# Editing a nanobody against a bacterial UPF0033 protein

The starting design is a 119-residue nanobody that settles into no reliable position on its target, a bacterial UPF0033 domain-containing protein. All structures and binding effects here are inferred by computation, not observed.

Target sequence: METLDLRGLLCPLTWARTKYALSRLKPGADLLVLVDHRPAVPDIRRNAEETGNEVVSSRETDPGVWEMVLRKG

Starting nanobody: QVQLQESGGGLVQAGGSLRLSCAASGSIFRFYDMGWYRQAPGKLRELVAAIFDDGGTYYADSVKGRFTISRDNAKNTVYLQMNSLKAEDTAVYYCNAYGRRGGRLYQYWGQGTQVTVSS

Computed backbone of the complex, before any changes:
């Protein structure tokens, strides 16, 4: 599973970087994304789903830090 | 520490073209993601285009198909080719560098270059 650490980044770069990472994956592969910008979580979820990808899980692992697992569609 | 200097702005007629350059001083340019932002009076600064350390790119919908971002790592320079310019492209354009090193985020901004598109 590839990891993408986006802590310190703001929208829309959080999605821009995520979209690029997903584009390089084969269908069914997972991507772990780390963000610490609260608006990035719903932004990445919305954009991933709109582009045919799945949000497998999303959880706050530390205060202000989220881990999202995305699956390439 | 990185310093960024934009150049290539100016006055241009609608439909025209400009090429912006951003020269970076300092080490390790190739490991930063580079971006161009713009800010018109009374508006928030917005991301226009980005080019990542591995060559991937991102464009705002408002410039897609008209603007092209590129980088020359040997010259520590990033470019923004702006074609088919419109009055709405009038803004100060800022170069941005960001990268993660040793677990820390580093971010640098240039001072900006004015682009004015007349009709």
């Amino acid at each position: 599973m590839e990891t993408l650490d986006l802590r310190g980044l703001l929208c829309p770069l959080t999605w821009a970087r995520t979209k690029y990472a997903l584009s390089r994956l084969k269908p069914g592969a997972d991507l772990l994304v780390l963000v610490d910008h609260r608006p990035a979580v719903p932004d990445i979820r919305r954009n991933a789903e709109e582009t045919g990808n799945e949000v497998v899980s999303s959880r706050e692992t530390d205060p202000g830090v989220w881990e999202m697992v995305l699956r390439k569609g | 520490q990185v310093q960024l200097q934009e150049s290539g702005g100016g006055l241009v007629q609608a439909g025209g073209s400009l090429r912006l350059s951003c020269a970076a001083s300092g080490s390790i340019f190739r490991f930063y993601d580079m971006g161009w932002y713009r800010q018109a009076p009374g508006k928030l600064r917005e991301l226009v285009a980005a080019i990542f350390d591995d060559g991937g790119t991102y464009y705002a919908d408002s410039v897609k198909g008209r603007f092209t971002i590129s980088r020359d790592n040997a010259k520590n320079t990033v470019y923004l080719q702006m074609n088919s310019l419109k009055a709405e492209d009038t803004a100060v354009y800022y170069c941005n560098a960001y990268g993660r090193r040793g677990g820390r985020l580093y971010q640098y901004w240039g001072q900006g270059t004015q682009v004015t598109v007349s009709s």

Residues are numbered sequentially along each chain, without an antibody numbering scheme. Each variant is compared with the parent sequence, the best design up to that point.

## D33N and R100E

What happens when CDR1 loses a negative charge and a CDR3 charge is reversed? Predicted affinity falls with D33N and R100E. Neither parent nor variant has a dependable pose, so contacts cannot say why.

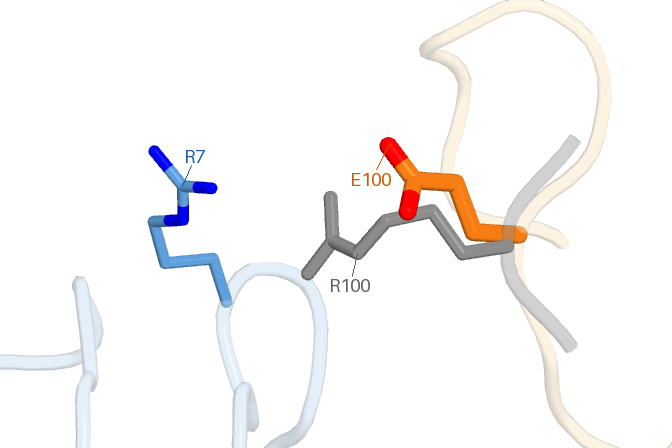
R100E near target R7, with the old binder laid onto the new pose; old side chains are gray, new ones orange and target residues blue. In every panel, a dashed line is a polar contact in that particular model; the text goes by what most predictions agree on, which may be fewer bonds.

## D33T and Y98F

Suppose the CDR1 aspartate becomes threonine and a CDR3 tyrosine loses its hydroxyl? D33T with Y98F is predicted to be neutral. The pose stays uncertain, so this says little about either side chain.

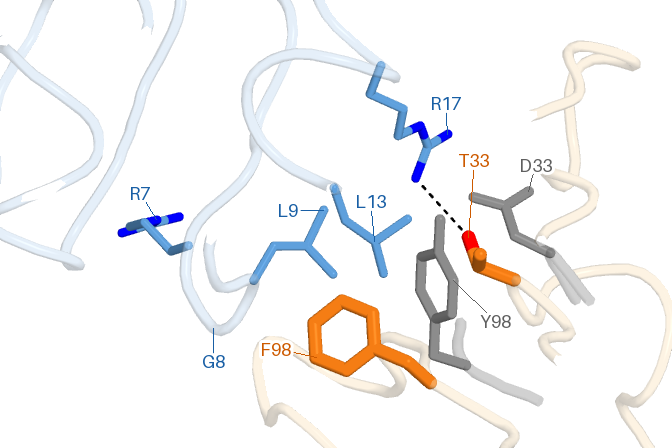
Y98F and D33T with target R7, G8, L9, L13 and R17.

## T57M

Does a longer, less polar side chain in CDR2 matter? T57M leaves predicted affinity about the same. The nanobody still has no settled placement, and the edit is not kept.

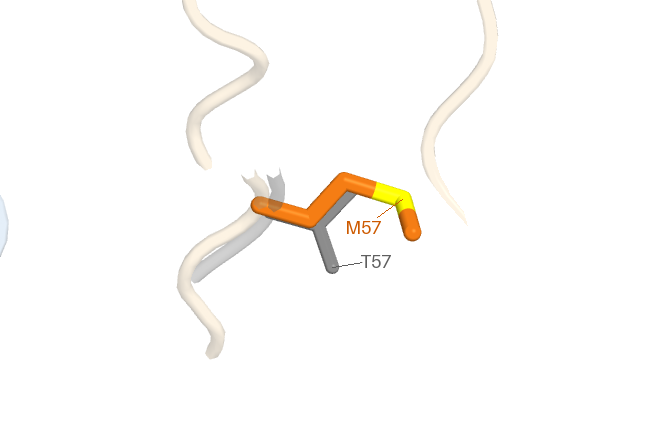
T57M, with no target residue close enough to draw.

## F52M

What if a flexible chain replaces an aromatic ring in CDR2? F52M is computed to be unfavorable. Losing a flat packing surface might matter, but neither model is reliable enough to show it.

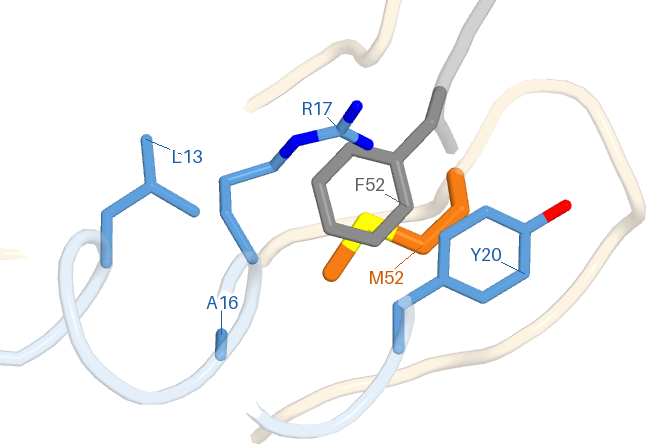
F52M with target L13, A16, R17 and Y20.

## G55S and G56L

How does CDR2 respond when two glycines gain side chains? G55S with G56L is predicted to be deleterious. Glycine allows turns that other residues resist, so loop strain is possible, though there are no trustworthy contacts to consult.

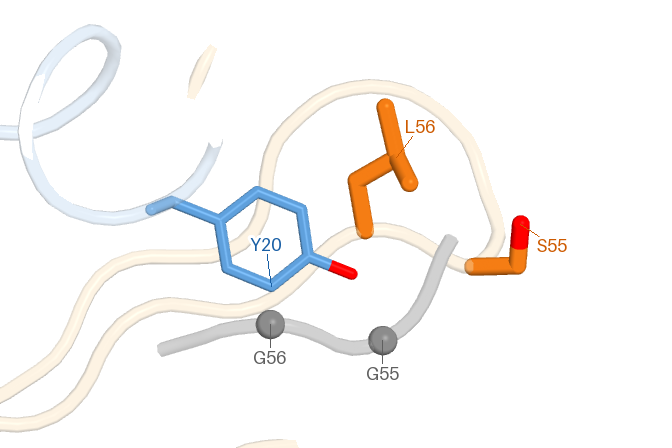
G56L and G55S near target Y20.

## T57M and G99P

What does the CDR2 methionine do alongside a proline in CDR3? Predicted affinity rises sharply with T57M and G99P, and this variant becomes the parent sequence.

A credible pose now appears, yet binder M57 only grazes target Y20, and binder P99 makes no lasting contact. Since T57M alone was neutral, the proline makes the difference, at least with methionine present. Proline restricts the backbone, so it may hold CDR3 in a shape that presents its neighbors to the target.

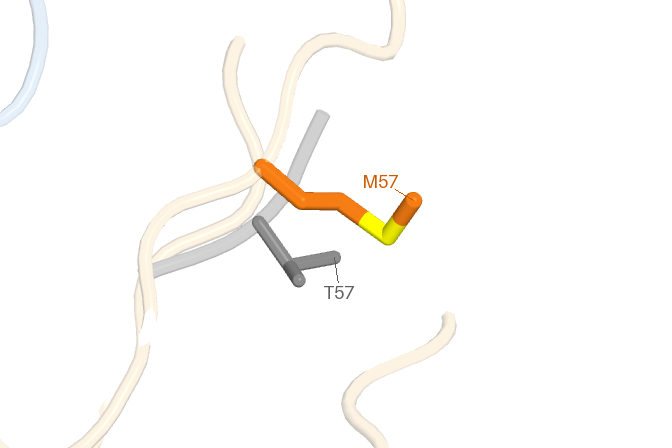
T57M, with no target residue within drawing range.

## R104G

What follows from removing a CDR3 arginine side chain? R104G is predicted to destabilize the complex. In the parent, binder R104 lies against target L10 and forms both a salt bridge and a backbone hydrogen bond with target D36. Glycine merely brushes target G8, and the lost interactions probably explain the cost.

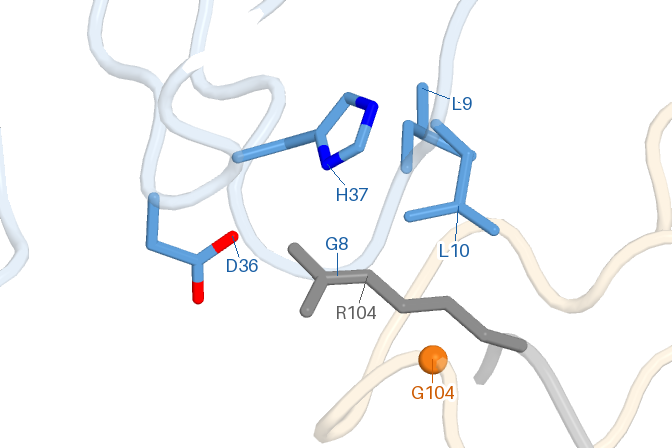
R104G with target G8, L9, L10, D36 and H37.

## F52Y and R104M

And if the CDR2 ring gains a hydroxyl while that arginine becomes methionine? F52Y with R104M is computed to be strongly unfavorable, and the pose becomes unreliable.

Binder F52 normally packs against A16, R17 and Y20 on a target helix, where a hydroxyl might not fit. Methionine keeps much of arginine's length but cannot form the salt bridge with target D36. Either edit could be responsible.

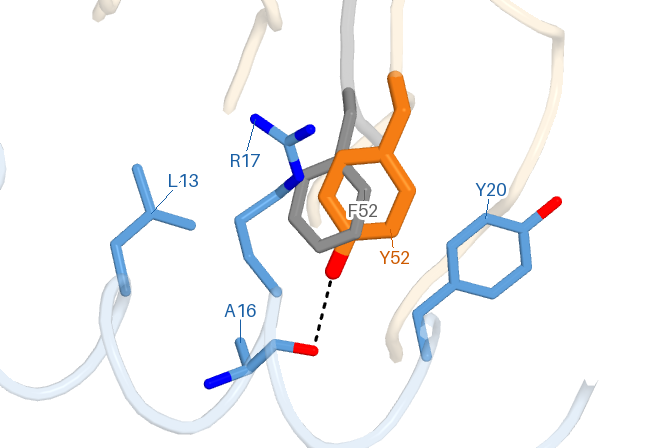
F52Y with target L13, A16, R17 and Y20.

## M57F and Y58R

Can CDR2 gain a ring at one position and trade one for a charge at the next? Predicted affinity falls steeply with M57F and Y58R, leaving no clear pose.

Binder M57 hardly meets target Y20, whereas binder Y58 rests on target A16 and K19. Arginine would remove that aromatic surface and bring positive charge near a lysine. This is plausible, but the phenylalanine may also contribute.

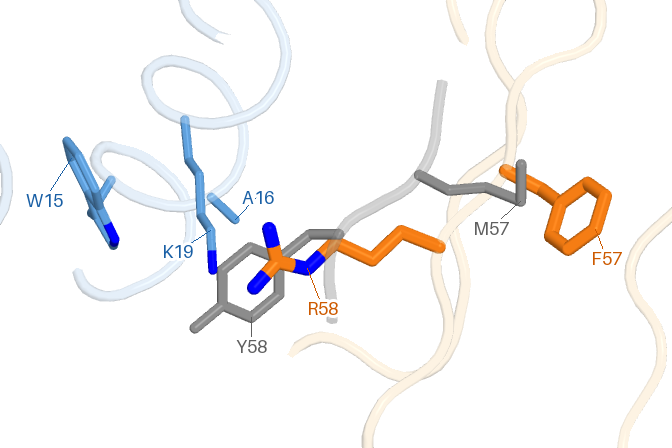
Y58R and M57F with target W15, A16 and K19.

## G56S and R104S

What do serines do in CDR2 and CDR3? Together, G56S and R104S are predicted to be highly deleterious, and the placement becomes uncertain. Serine is too short and uncharged to reproduce binder R104's contacts with target L10 and D36. Binder G56 only skims target Y20, but its backbone freedom may matter too.

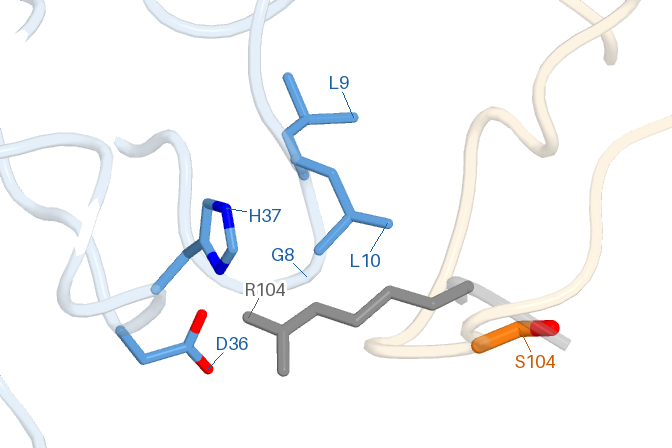
R104S with target G8, L9, L10, D36 and H37, the variant laid onto the earlier design's pose.

## Y98L and R100K

What if CDR3 keeps a hydrophobic residue and a positive one, but changes their shapes? Y98L with R100K is computed to be unfavorable.

Binder Y98 hydrogen-bonds to the backbone of target G8 and packs on target L9 and L13; leucine retains only the L13 contact. Binder R100 bonds to the backbone of target D5 and leans on target L9, despite the like charge of target R17 nearby. Lysine holds no steady contact. Both edits lose interactions, suggesting that shape and hydrogen-bonding reach count here.

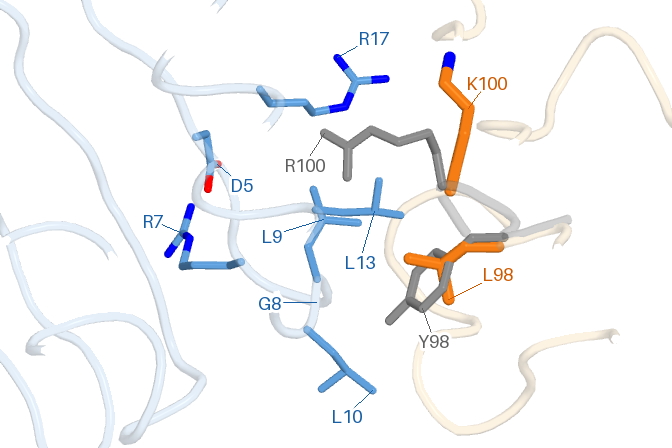
Y98L and R100K with target D5, R7, G8, L9, L10, L13 and R17.

## Y58W and R104F

How do a larger ring in CDR2 and a new ring in CDR3 fare? Y58W with R104F is predicted to destabilize the complex greatly, and no dependable pose remains. Tryptophan may fit poorly where binder Y58 meets target A16 and K19. Phenylalanine could cover target L10 but offers target D36 no charge or hydrogen bond. The two effects cannot be separated.

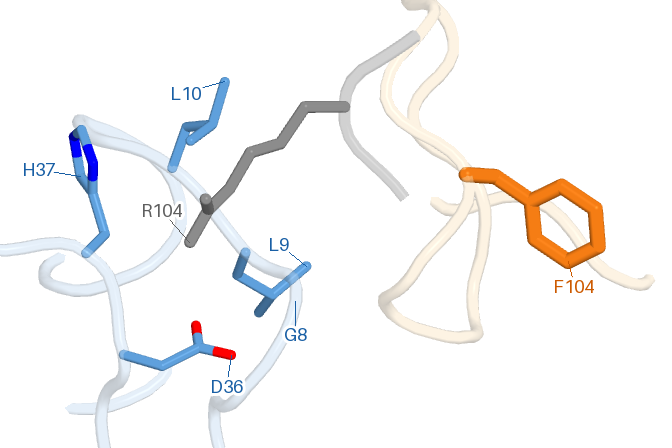
R104F with target G8, L9, L10, D36 and H37, the variant laid onto the earlier design's pose.

## F52V

Is a small, branched hydrophobe equivalent to the CDR2 phenylalanine? Predicted affinity falls a long way with F52V, and this single edit unsettles the pose. Valine probably cannot span target A16, R17 and Y20 as the ring does. Together with the earlier methionine result, this suggests that hydrophobicity alone is insufficient.

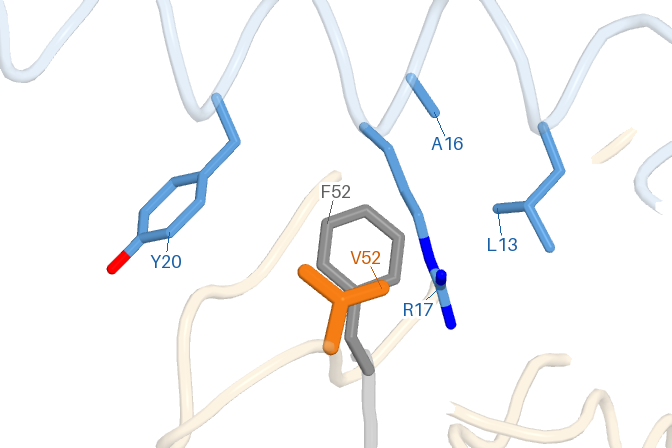
F52V with target L13, A16, R17 and Y20.

## D53T

What happens when a CDR2 aspartate becomes an uncharged threonine? D53T is predicted to be beneficial and joins the parent sequence.

Binder residue 53 exchanges a salt bridge with target R17 for a hydrogen bond to it. The contacts alone do not explain the gain. Binder D33 also pairs with that arginine, so perhaps a second carboxylate adds little while costing more to strip of water.

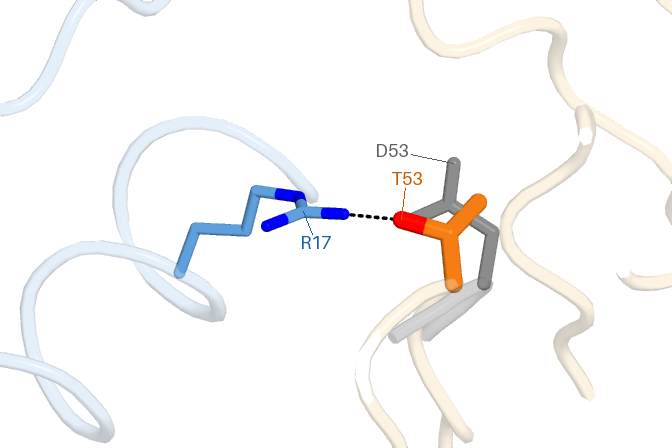
D53T with target R17.

## Y59L and Q107E

What about leucine at the end of CDR2 and an acid in CDR3? Y59L with Q107E is predicted to stabilize the complex, and both edits are carried forward.

Binder Y59 only glances against target K19, whereas L59 hydrogen-bonds to it through its own backbone. Binder residue 107 gives up a faint contact with target L10, and binder Y98 loses a hydrogen bond to the L10 backbone. A better fit near K19 may outweigh these losses, but neither edit is tested alone.

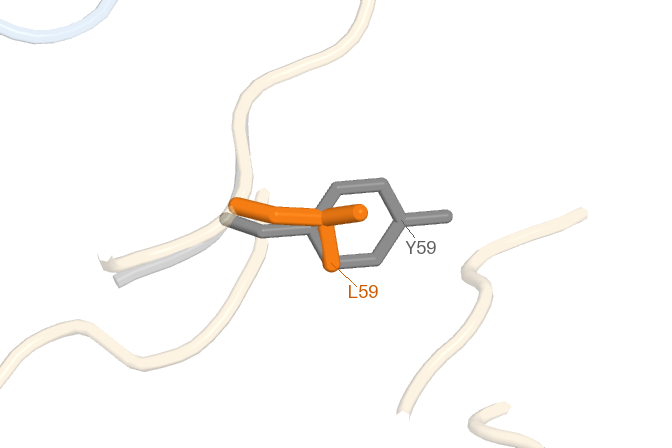
Y59L, with no target residue near enough to be shown.

## G56K and Y98R

How does the design respond to new positive charges in CDR2 and CDR3? G56K with Y98R is computed to be very unfavorable, and the pose loses definition.

Binder Y98 now packs against target L9, L10 and L13 while bonding to the backbone of target G8. Arginine seems poorly suited to that leucine patch. Lysine also replaces the flexible binder G56 beside target Y20, so the cost may be shared.

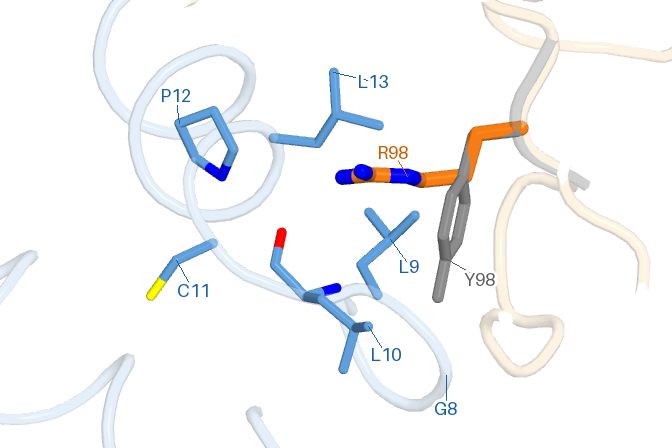
Y98R with target G8, L9, L10, C11, P12 and L13, the variant laid onto the earlier design's pose.

## D33E and F52T

What if the CDR1 acid lengthens while the CDR2 ring becomes threonine? Predicted affinity falls sharply with D33E and F52T, and the model no longer places the nanobody reliably. Threonine resembles valine in shape and probably also leaves target A16, R17 and Y20 poorly covered. Glutamate might distort binder D33's salt bridge with target R17, though its separate effect is unknown.

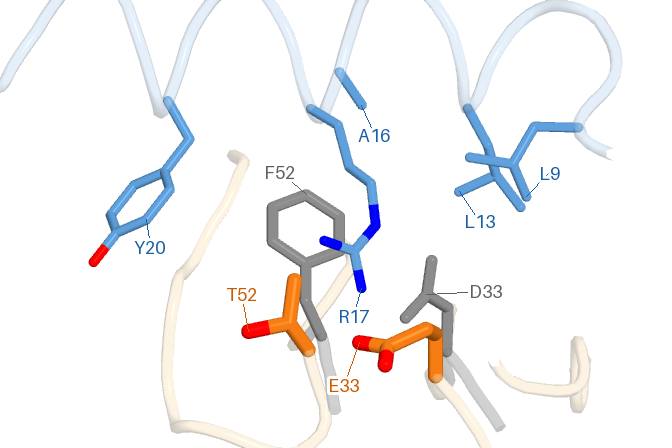
F52T and D33E with target L9, L13, A16, R17 and Y20, the variant laid onto the earlier design's pose.

## What this target wants from a binder

The best design carries D53T, T57M, Y59L, G99P and Q107E. It is predicted to bind far better than the start, with moderate confidence in the modelled interface.

Final nanobody: QVQLQESGGGLVQAGGSLRLSCAASGSIFRFYDMGWYRQAPGKLRELVAAIFTDGGMYLADSVKGRFTISRDNAKNTVYLQMNSLKAEDTAVYYCNAYPRRGGRLYEYWGQGTQVTVSS

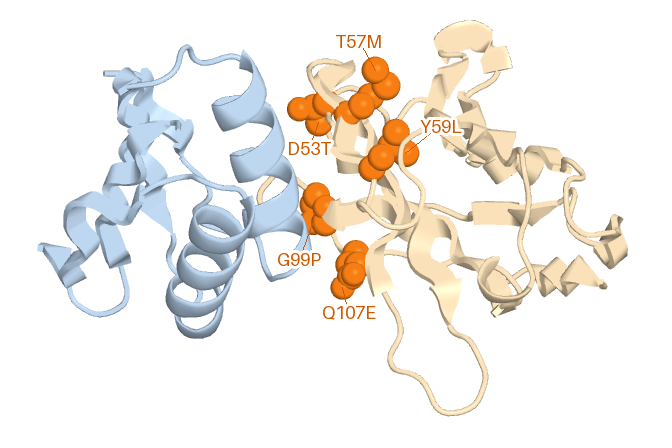
The whole final complex, with the target pale blue, the binder pale orange and side chains that differ from the start as orange spheres.

Along the target helix, the predictions favor aromatic packing: binder F52 over A16, R17 and Y20, and binder Y58 over A16 and K19. Polar partners surround these rings. Target R17 takes a salt bridge from binder D33 and a hydrogen bond from binder T53, while target K19 meets binder D61 and the backbone of binder L59. Framework residues Y37 and L47 cover target P12, although neither was varied.

In CDR3, the predictions favor Y98 against the target's leucines and G8 backbone, proline at 99, probably for loop shape, and R100 reaching the target's D5 backbone. They also favor keeping binder R104, which pairs with target D36 in an earlier model, although it is not among the final model's main contacts.

The predictions argue most directly against smaller side chains at binder position 52 and against removing the arginine at 104. Variants that replace binder G56, Y58 or R100 also lower predicted affinity, as do those with leucine or arginine at 98, but these warnings come from paired edits and are less certain.